User: How can an antibody grip a surface where prolines and exposed hydrophobic side chains lie among charged ones? My target is a DUF2093 domain-containing protein from Alphaproteobacteria.

Target: MTSVPSPATLHYGDGEFAVLKPGPFVLCAVSGRPIPLEILRYWSVEHQEPYFSPAEALSRMVDQ

Starting Fv: VH: EVQLQQSGAELVRAGSSVKMSCKASGYTFTDFVMNWVKQRPGQGLEWIGYINPFDGTAKYNEKFKGKTTLTVDKSSSTAYMQLRSLTSEDSAVYFCARMVYDEFATFLDYWGQGTTLTVSS VL: DISMTQGTSSLSARLGDRVTISCRASQDIDGFLNWYQQKPDGTVSLLIYYASNLASGVPSRFSGSGSGTDYSLTISTLEQEDIATYFCQQRLDLPYTFGGGTKLEIK

Predicted complex (target, then binder):
Amino acid sequence: MTSVPSPATLHYGDGEFAVLKPGPFVLCAVSGRPIPLEILRYWSVEHQEPYFSPAEALSRMVDQ
Amino acid sequence: EVQLQQSGAELVRAGSSVKMSCKASGYTFTDFVMNWVKQRPGQGLEWIGYINPFDGTAKYNEKFKGKTTLTVDKSSSTAYMQLRSLTSEDSAVYFCARMVYDEFATFLDYWGQGTTLTVSS
Amino acid sequence: DISMTQGTSSLSARLGDRVTISCRASQDIDGFLNWYQQKPDGTVSLLIYYASNLASGVPSRFSGSGSGTDYSLTISTLEQEDIATYFCQQRLDLPYTFGGGTKLEIK
Repeated sequence: MTSVPSPATLHYGDGEFAVLKPGPFVLCAVSGRPIPLEILRYWSVEHQEPYFSPAEALSRMVDQ
Repeated sequence: EVQLQQSGAELVRAGSSVKMSCKASGYTFTDFVMNWVKQRPGQGLEWIGYINPFDGTAKYNEKFKGKTTLTVDKSSSTAYMQLRSLTSEDSAVYFCARMVYDEFATFLDYWGQGTTLTVSS
Repeated sequence: DISMTQGTSSLSARLGDRVTISCRASQDIDGFLNWYQQKPDGTVSLLIYYASNLASGVPSRFSGSGSGTDYSLTISTLEQEDIATYFCQQRLDLPYTFGGGTKLEIK
């Protein structure tokens, strides 16, 4: 059985996220880099989008 | 077998719009992000954007925002790209390509055959 | 934007030659670089992903190497079917960008 290489769909909350559709990763909204769910730590609840690192999260705040 | 069948060549007038298609077969359409790529004659490749066919969420190269709209039809396993306000700069071959994730990397493993767009004045 | 430079737009080599195609990024891309082949009929296929991983079905004469800003695609023994244009692409940061391509011809 091959692992499905599809992105997850998440709902981002304060301090946690809920899985709406299973998948091994999400795509960083700033860089487009894949973020494995096990290392996902940064996201915007307001924009419902994930970030690869604090640098991308800060970039989103400054540019948006 | 995985196939991406793109719609046929288009000859359109400047100022108009065109919508081209990319029909997927041989895999679960909603499981793979679809990318679109532009190639002008004698020039390299430009990434246009991608769309997640599961929920229709799209991300665009800023250069193509306002020019392009990416959509999908899940029931027919087809991705669409619309180009508006056509100019001669839009004359190109356009590819759809399936995105795969492996070991922290993404890449485009299967490409459609390309759709040639010619914009006439 | 991260720009990708393929310093040679056209390269001529003989059958059996070892051929190396270079790609340089404007910043460190940490190995997030892929190589694609476009045949003369326009068909495009994946060769290498994440700098050095050979895609399924690609002959072992192809290899990828490099790190940081400098990457290479090598064909150990050039064959007729390798006549094509080769493109690198970075995927570290949006927009994903391609090099300008290197057209490989037999002399």

Model: It has to cover the nonpolar patches while giving nearby charges and backbone groups suitable partners. The structures and changes in binding described here are all computed, and none is confirmed by experiment.

Numbering runs sequentially along each chain. Antibody residues carry VH or VL, and unlabelled residues are the target's. Each mutant is compared with the parent, the best design so far.

User: VL F32, in CDR-L1, rests against R33. Is predicted binding weaker or stronger with VL F32H?

Model: Stronger, and this becomes the parent. The histidine only grazes R33, but VL D30 gains a salt bridge to that arginine, and VH D31 a backbone hydrogen bond with S6. The smaller, more polar ring may let R33 reach the carboxylate.

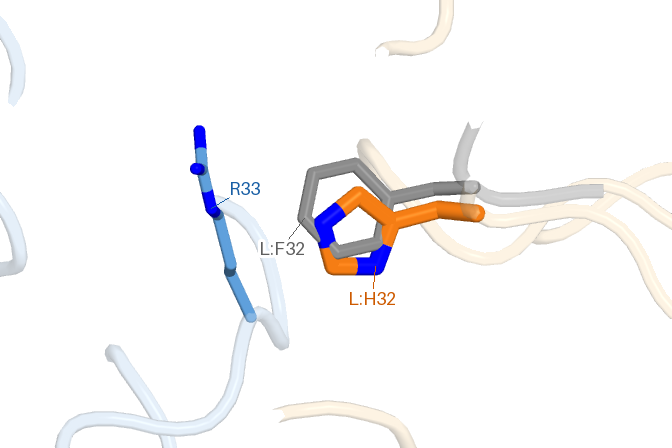
VL F32H beside R33, with the old side chain gray, the new one orange and target residues blue. The close-ups each come from a single predicted structure, whose polar contacts are dashed; the text goes by what most predictions agree on, which may be fewer bonds.

User: VH F54, in CDR-H2, lies on T9 and K21, while VH D102 has no steady contact. VL L94, in CDR-L3, covers S31 and G32 and pairs its backbone with S31. Are VH F54K, VH D102I and VL L94T together predicted to be favourable?

Model: No, very unfavourable. No reliable pose emerges. Threonine may cover the target's loop less well than leucine, but the three effects cannot be separated.

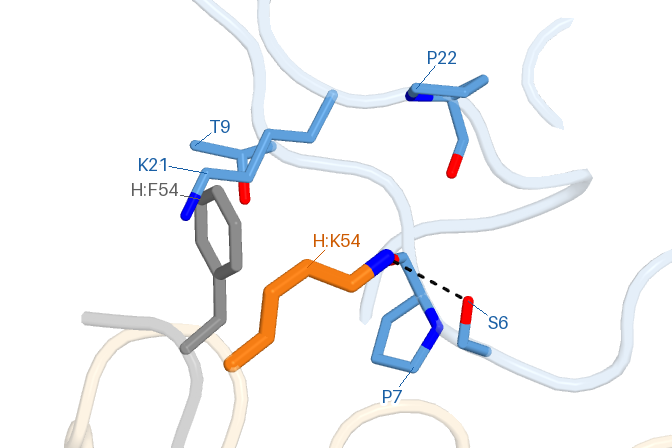
VH F54K with S6, P7, T9, K21 and P22.

User: VH D31, in CDR-H1, contacts S6 and forms a salt bridge with K21. VH T106, in CDR-H3, touches P34. Do VH D31T and VH T106Y weaken predicted binding?

Model: Yes, greatly, leaving the pose uncertain. Threonine cannot supply the charge, and tyrosine may be too bulky near P34. Either could be responsible.

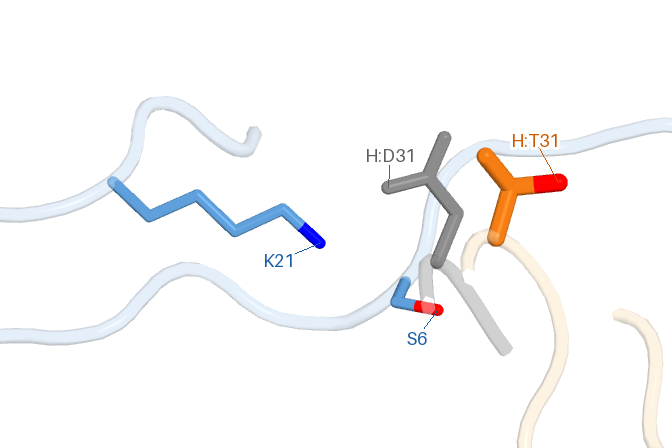
VH D31T with S6 and K21.

User: Do VH F54R and VL D30P leave predicted binding unchanged? They replace the ring on T9 and K21 and the aspartate paired with R33.

Model: Yes, about unchanged, so the parent stays. The arginine touches K21 and hydrogen-bonds to S6 and the backbones of P7 and P22. However, VL P30 has no steady contact, and VH D31 loses its salt bridge. Gains and losses may cancel.

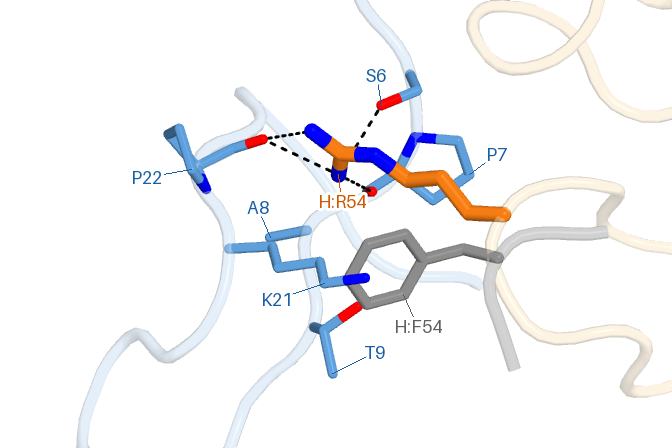
VH F54R with S6, P7, A8, T9, K21 and P22.

User: VL Y49, in the framework, has no steady contact, and VL S56, in CDR-L2, just brushes M1. Are VL Y49I and VL S56G expected to improve or spoil binding?

Model: To spoil it badly, with no dependable pose. The contacts do not explain this, though the tyrosine might support neighbouring loops.

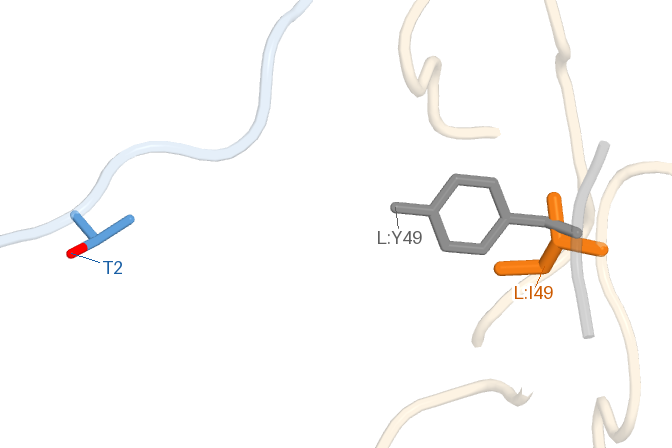
VL Y49I with T2.

User: VH Y101, in CDR-H3, spans P5, P24, F25 and P34. VL Y96 lies on G32 and hydrogen-bonds to its backbone, while VH D55 has no steady contact. Is predicted binding weaker or stronger with VH D55N, VH Y101R and VL Y96F?

Model: Far weaker, and the placement becomes unreliable. Arginine probably suits the patch of rings poorly, and phenylalanine lacks the hydroxyl for the G32 bond, but neither effect is isolated.

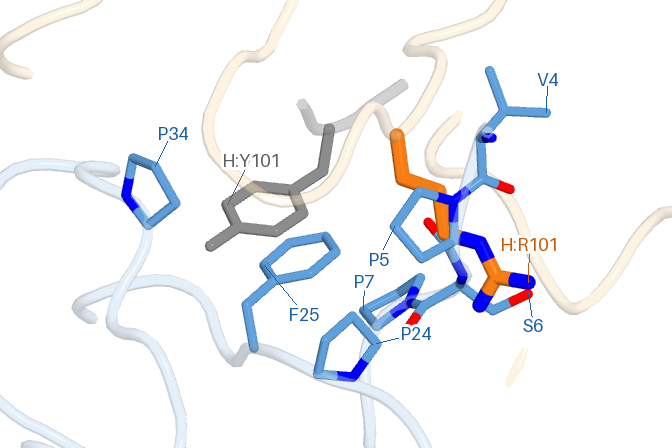
VH Y101R laid onto the parent's pose, with V4, P5, S6, P7, P24, F25 and P34.

User: VH F104, in CDR-H3, sits against P36. Is VH F104V favourable in the predictions?

Model: No, unfavourable. Valine leaves P36 and only skims P34, so it is probably too short. The VH Y101 contact with P5, the VH D31 hydrogen bond with S6 and the VL D30 salt bridge also disappear.

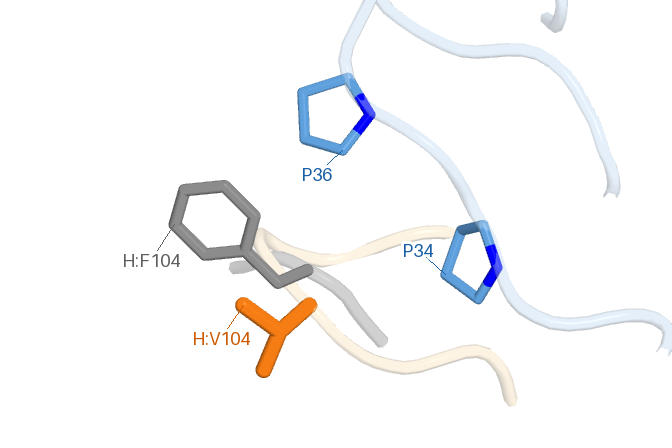
VH F104V with P34 and P36.

User: VH K59 hydrogen-bonds to the A29 backbone, VH Y101 covers the patch around F25, and VL D93 and VL L94 meet S31. Do VH K59T, VH Y101K, VL D93S and VL L94P make a weaker predicted binder?

Model: Yes, much weaker, with no convincing pose. Threonine shortens the reach toward A29, lysine removes the ring, and proline has no backbone NH to donate. Several anchors probably fail together.

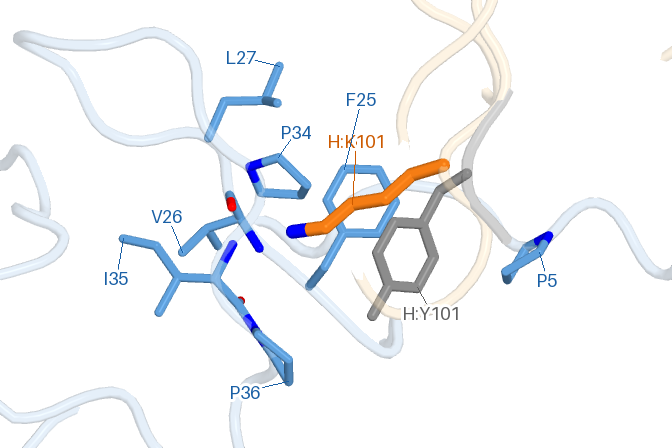
VH Y101K laid onto the parent's pose, with P5, F25, V26, L27, P34, I35 and P36.

User: VH M99 contacts F25 and L27, VL D30 pairs with R33, and VL D93 touches S31. Is predicted binding unchanged by VH M99Q, VL D30Y and VL D93Y?

Model: No, it drops sharply, and the pose is unresolved. Putting an amide against hydrophobic residues could be costly, as could removing two acids near R33.

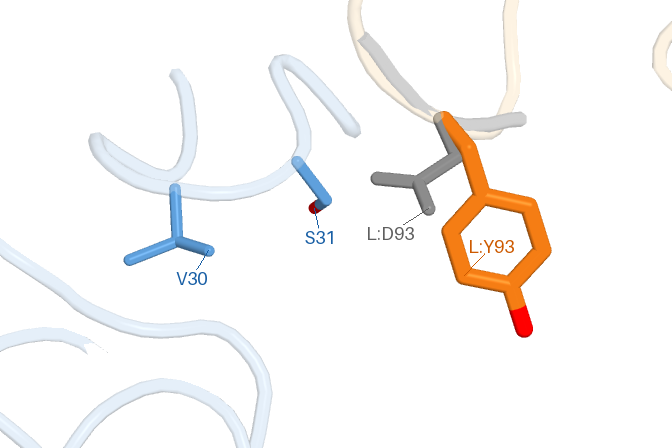
VL D93Y laid onto the parent's pose, with V30 and S31.

User: VH Y101 and VH T106 both touch P34, while VL Y49 has no lasting contact. Do VH Y101P, VH T106P and VL Y49H tend to improve or spoil modelled binding?

Model: They spoil it severely, and no trustworthy pose remains. Two prolines may distort CDR-H3, besides removing its broad aromatic contact.

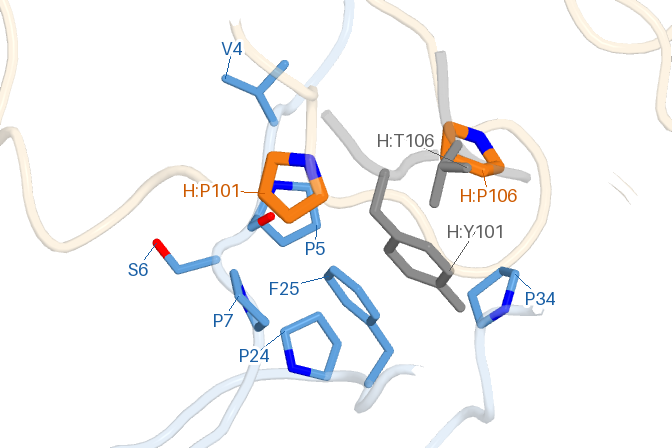
VH Y101P and VH T106P laid onto the parent's pose, with V4, P5, S6, P7, P24, F25 and P34.

User: VH V100 touches V4, and VL L94 covers S31 and G32. Weaker or stronger in the predictions: VH V100T with VL L94F?

Model: Stronger, and both carry forward. VL F94 keeps the existing contacts and backbone bond while reaching V30. VH T100 barely meets P5, which now rests on VH F32 instead of VH Y101. Wider coverage by the new ring is a plausible reason, though the pair is only tested together.

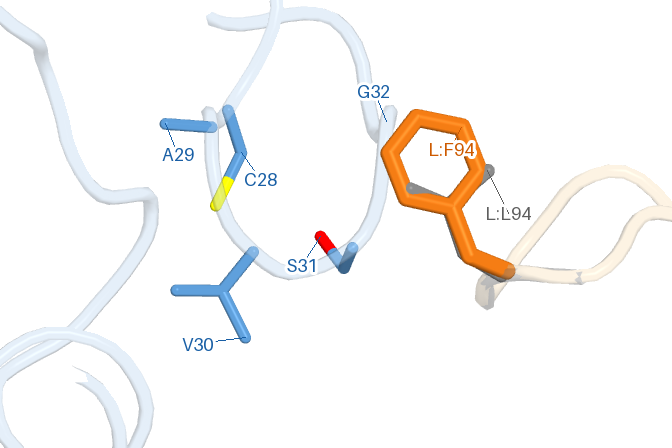
VL L94F with C28, A29, V30, S31 and G32.

User: VH F54 still lies on T9 and K21, and VH F104 on P36. Is combining VH F54E and VH F104V predicted to be favourable?

Model: No, strongly unfavourable, with no credible pose. The valine was already harmful alone in the previous parent, so this says little about the glutamate itself.

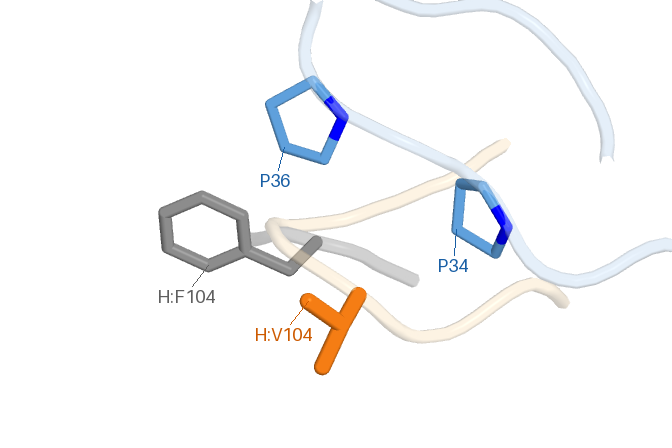
VH F104V with P34 and P36.

User: In CDR-H1, VH F32 touches P5 and VH V33 touches P7. Do VH F32Y and VH V33I weaken predicted binding?

Model: No, it is about the same, and neither is kept. Both proline contacts persist, and the tyrosine adds V4. These conservative substitutions seem to do much the same job.

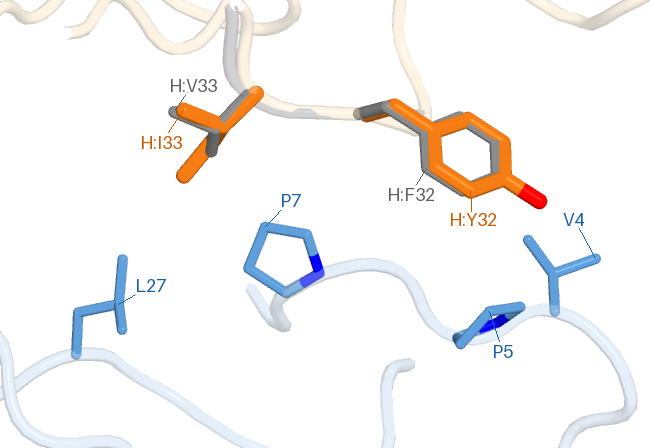
VH F32Y and VH V33I with V4, P5, P7 and L27.

User: VH V33 meets P7, VH T100 grazes P5, and VL L92, in CDR-L3, lies along R33. Do VH V33F, VH T100S and VL L92G leave predicted binding unchanged?

Model: No, it goes down. The phenylalanine adds L27, the serine still grazes P5, and VL H32 settles against R33. Glycine makes a backbone hydrogen bond with R33 but offers no side chain to cover it, which may outweigh those gains.

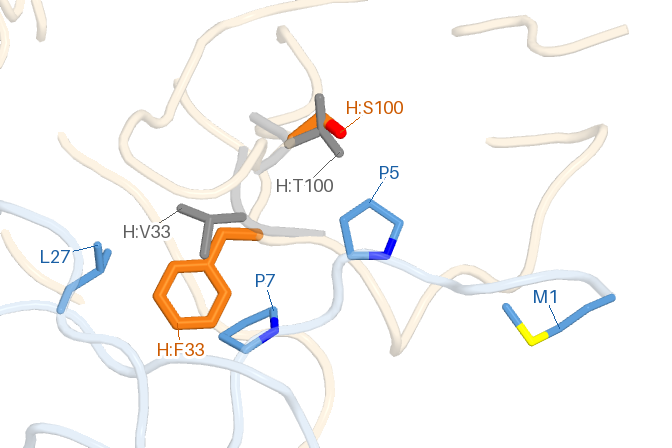
VH V33F and VH T100S with M1, P5, P7 and L27.

User: VH D102 and VL R91 have no steady contacts, and VL D93 touches S31. Are VH D102E, VL R91Q and VL D93E expected to improve or spoil binding?

Model: To improve it, giving a new parent. VL E93 still touches S31, and the other two remain without steady contacts. VH T106 gains F25, while the VL D30 salt bridge and VL Y96 packing on G32 are lost. The contacts offer no clear explanation, though removing a positive charge may suit the approach to R33.

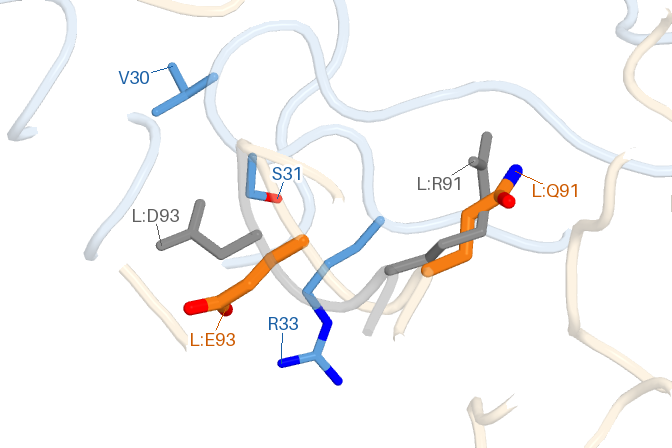
VL D93E and VL R91Q with V30, S31 and R33.

User: VH D31 pairs with K21, VH Y50 in CDR-H2 covers L27, and VL L92 meets R33. Is predicted binding weaker or stronger with VH D31N, VH Y50N and VL L92V?

Model: Far weaker. VH N31 touches S6 without a salt bridge, and VH N50 leaves L27. VL V92 keeps R33 and the VL D30 bridge returns, but packing on A29 and V30 is lost. Giving up both a charge pair and hydrophobic cover is the likely cost.

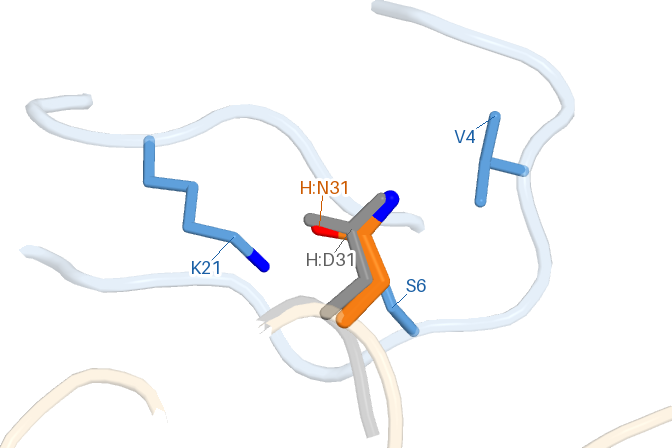
VH D31N with V4, S6 and K21.

User: VH F54 contacts T9 and K21, VH F104 contacts P36, VH T106 contacts F25 and P34, and VL L92 contacts R33. Are VH F54E, VH F104R, VH T106N and VL L92W favourable in the predictions?

Model: Yes, favourable, and all four are kept. VH E54 forms a salt bridge with K21, and VH R104 retains P36 while pairing with E38. VH N106 keeps F25, and VL W92 spreads over R33, P34 and F52, although VH M99 loses L27. Matched charges and a wider ring probably help, but none can take individual credit.

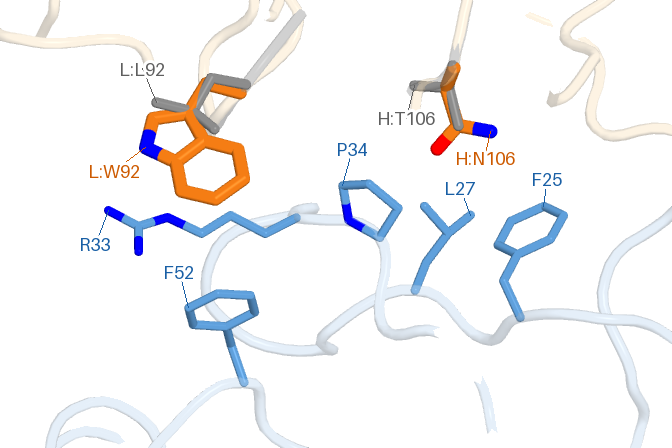
VL L92W and VH T106N with F25, L27, R33, P34 and F52.

User: Which design is best overall?

Model: That last mutant, which has a confidently modelled interface and is predicted to bind far better than the starting Fv.

Final Fv: VH: EVQLQQSGAELVRAGSSVKMSCKASGYTFTDFVMNWVKQRPGQGLEWIGYINPEDGTAKYNEKFKGKTTLTVDKSSSTAYMQLRSLTSEDSAVYFCARMTYEERANFLDYWGQGTTLTVSS VL: DISMTQGTSSLSARLGDRVTISCRASQDIDGHLNWYQQKPDGTVSLLIYYASNLASGVPSRFSGSGSGTDYSLTISTLEQEDIATYFCQQQWEFPYTFGGGTKLEIK

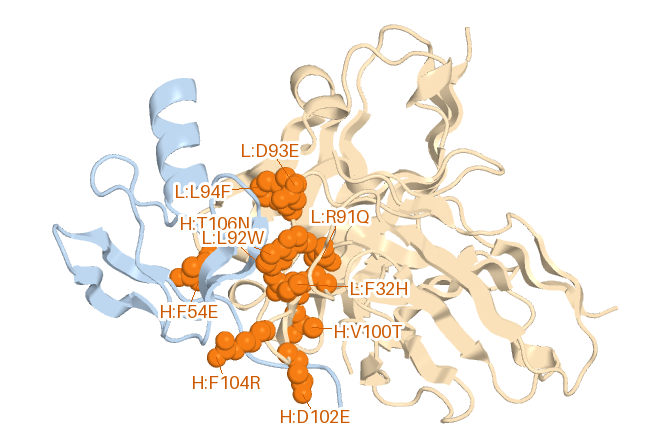
The whole final complex, with the target pale blue, the binder pale orange and side chains that differ from the start as orange spheres.

User: What does this target want from a binder?

Model: The predictions favor aromatic cover on its nonpolar patches: VH Y101 over P24, F25 and P34, VH Y50 on L27, VL W92 across R33, P34 and F52, and VL F94 along V30 to G32. They also retain hydrogen bonds to the target's backbone, from VH K59 to A29, VL F94 to S31 and VL Y96 to G32.

Around these, they favor complementary charges: VH D31 and VH E54 for K21, VL E93 for R33 in the final model, and VH R104, long enough to cover P36 and reach E38.

They disfavor a short side chain at VH 104, the one harmful substitution tested alone. With less certainty, since these come in combinations, avoid replacing VH Y101 or VL Y49, neutralising VH D31, shrinking VH Y50 or VL 92, and putting prolines into CDR-H3 or CDR-L3.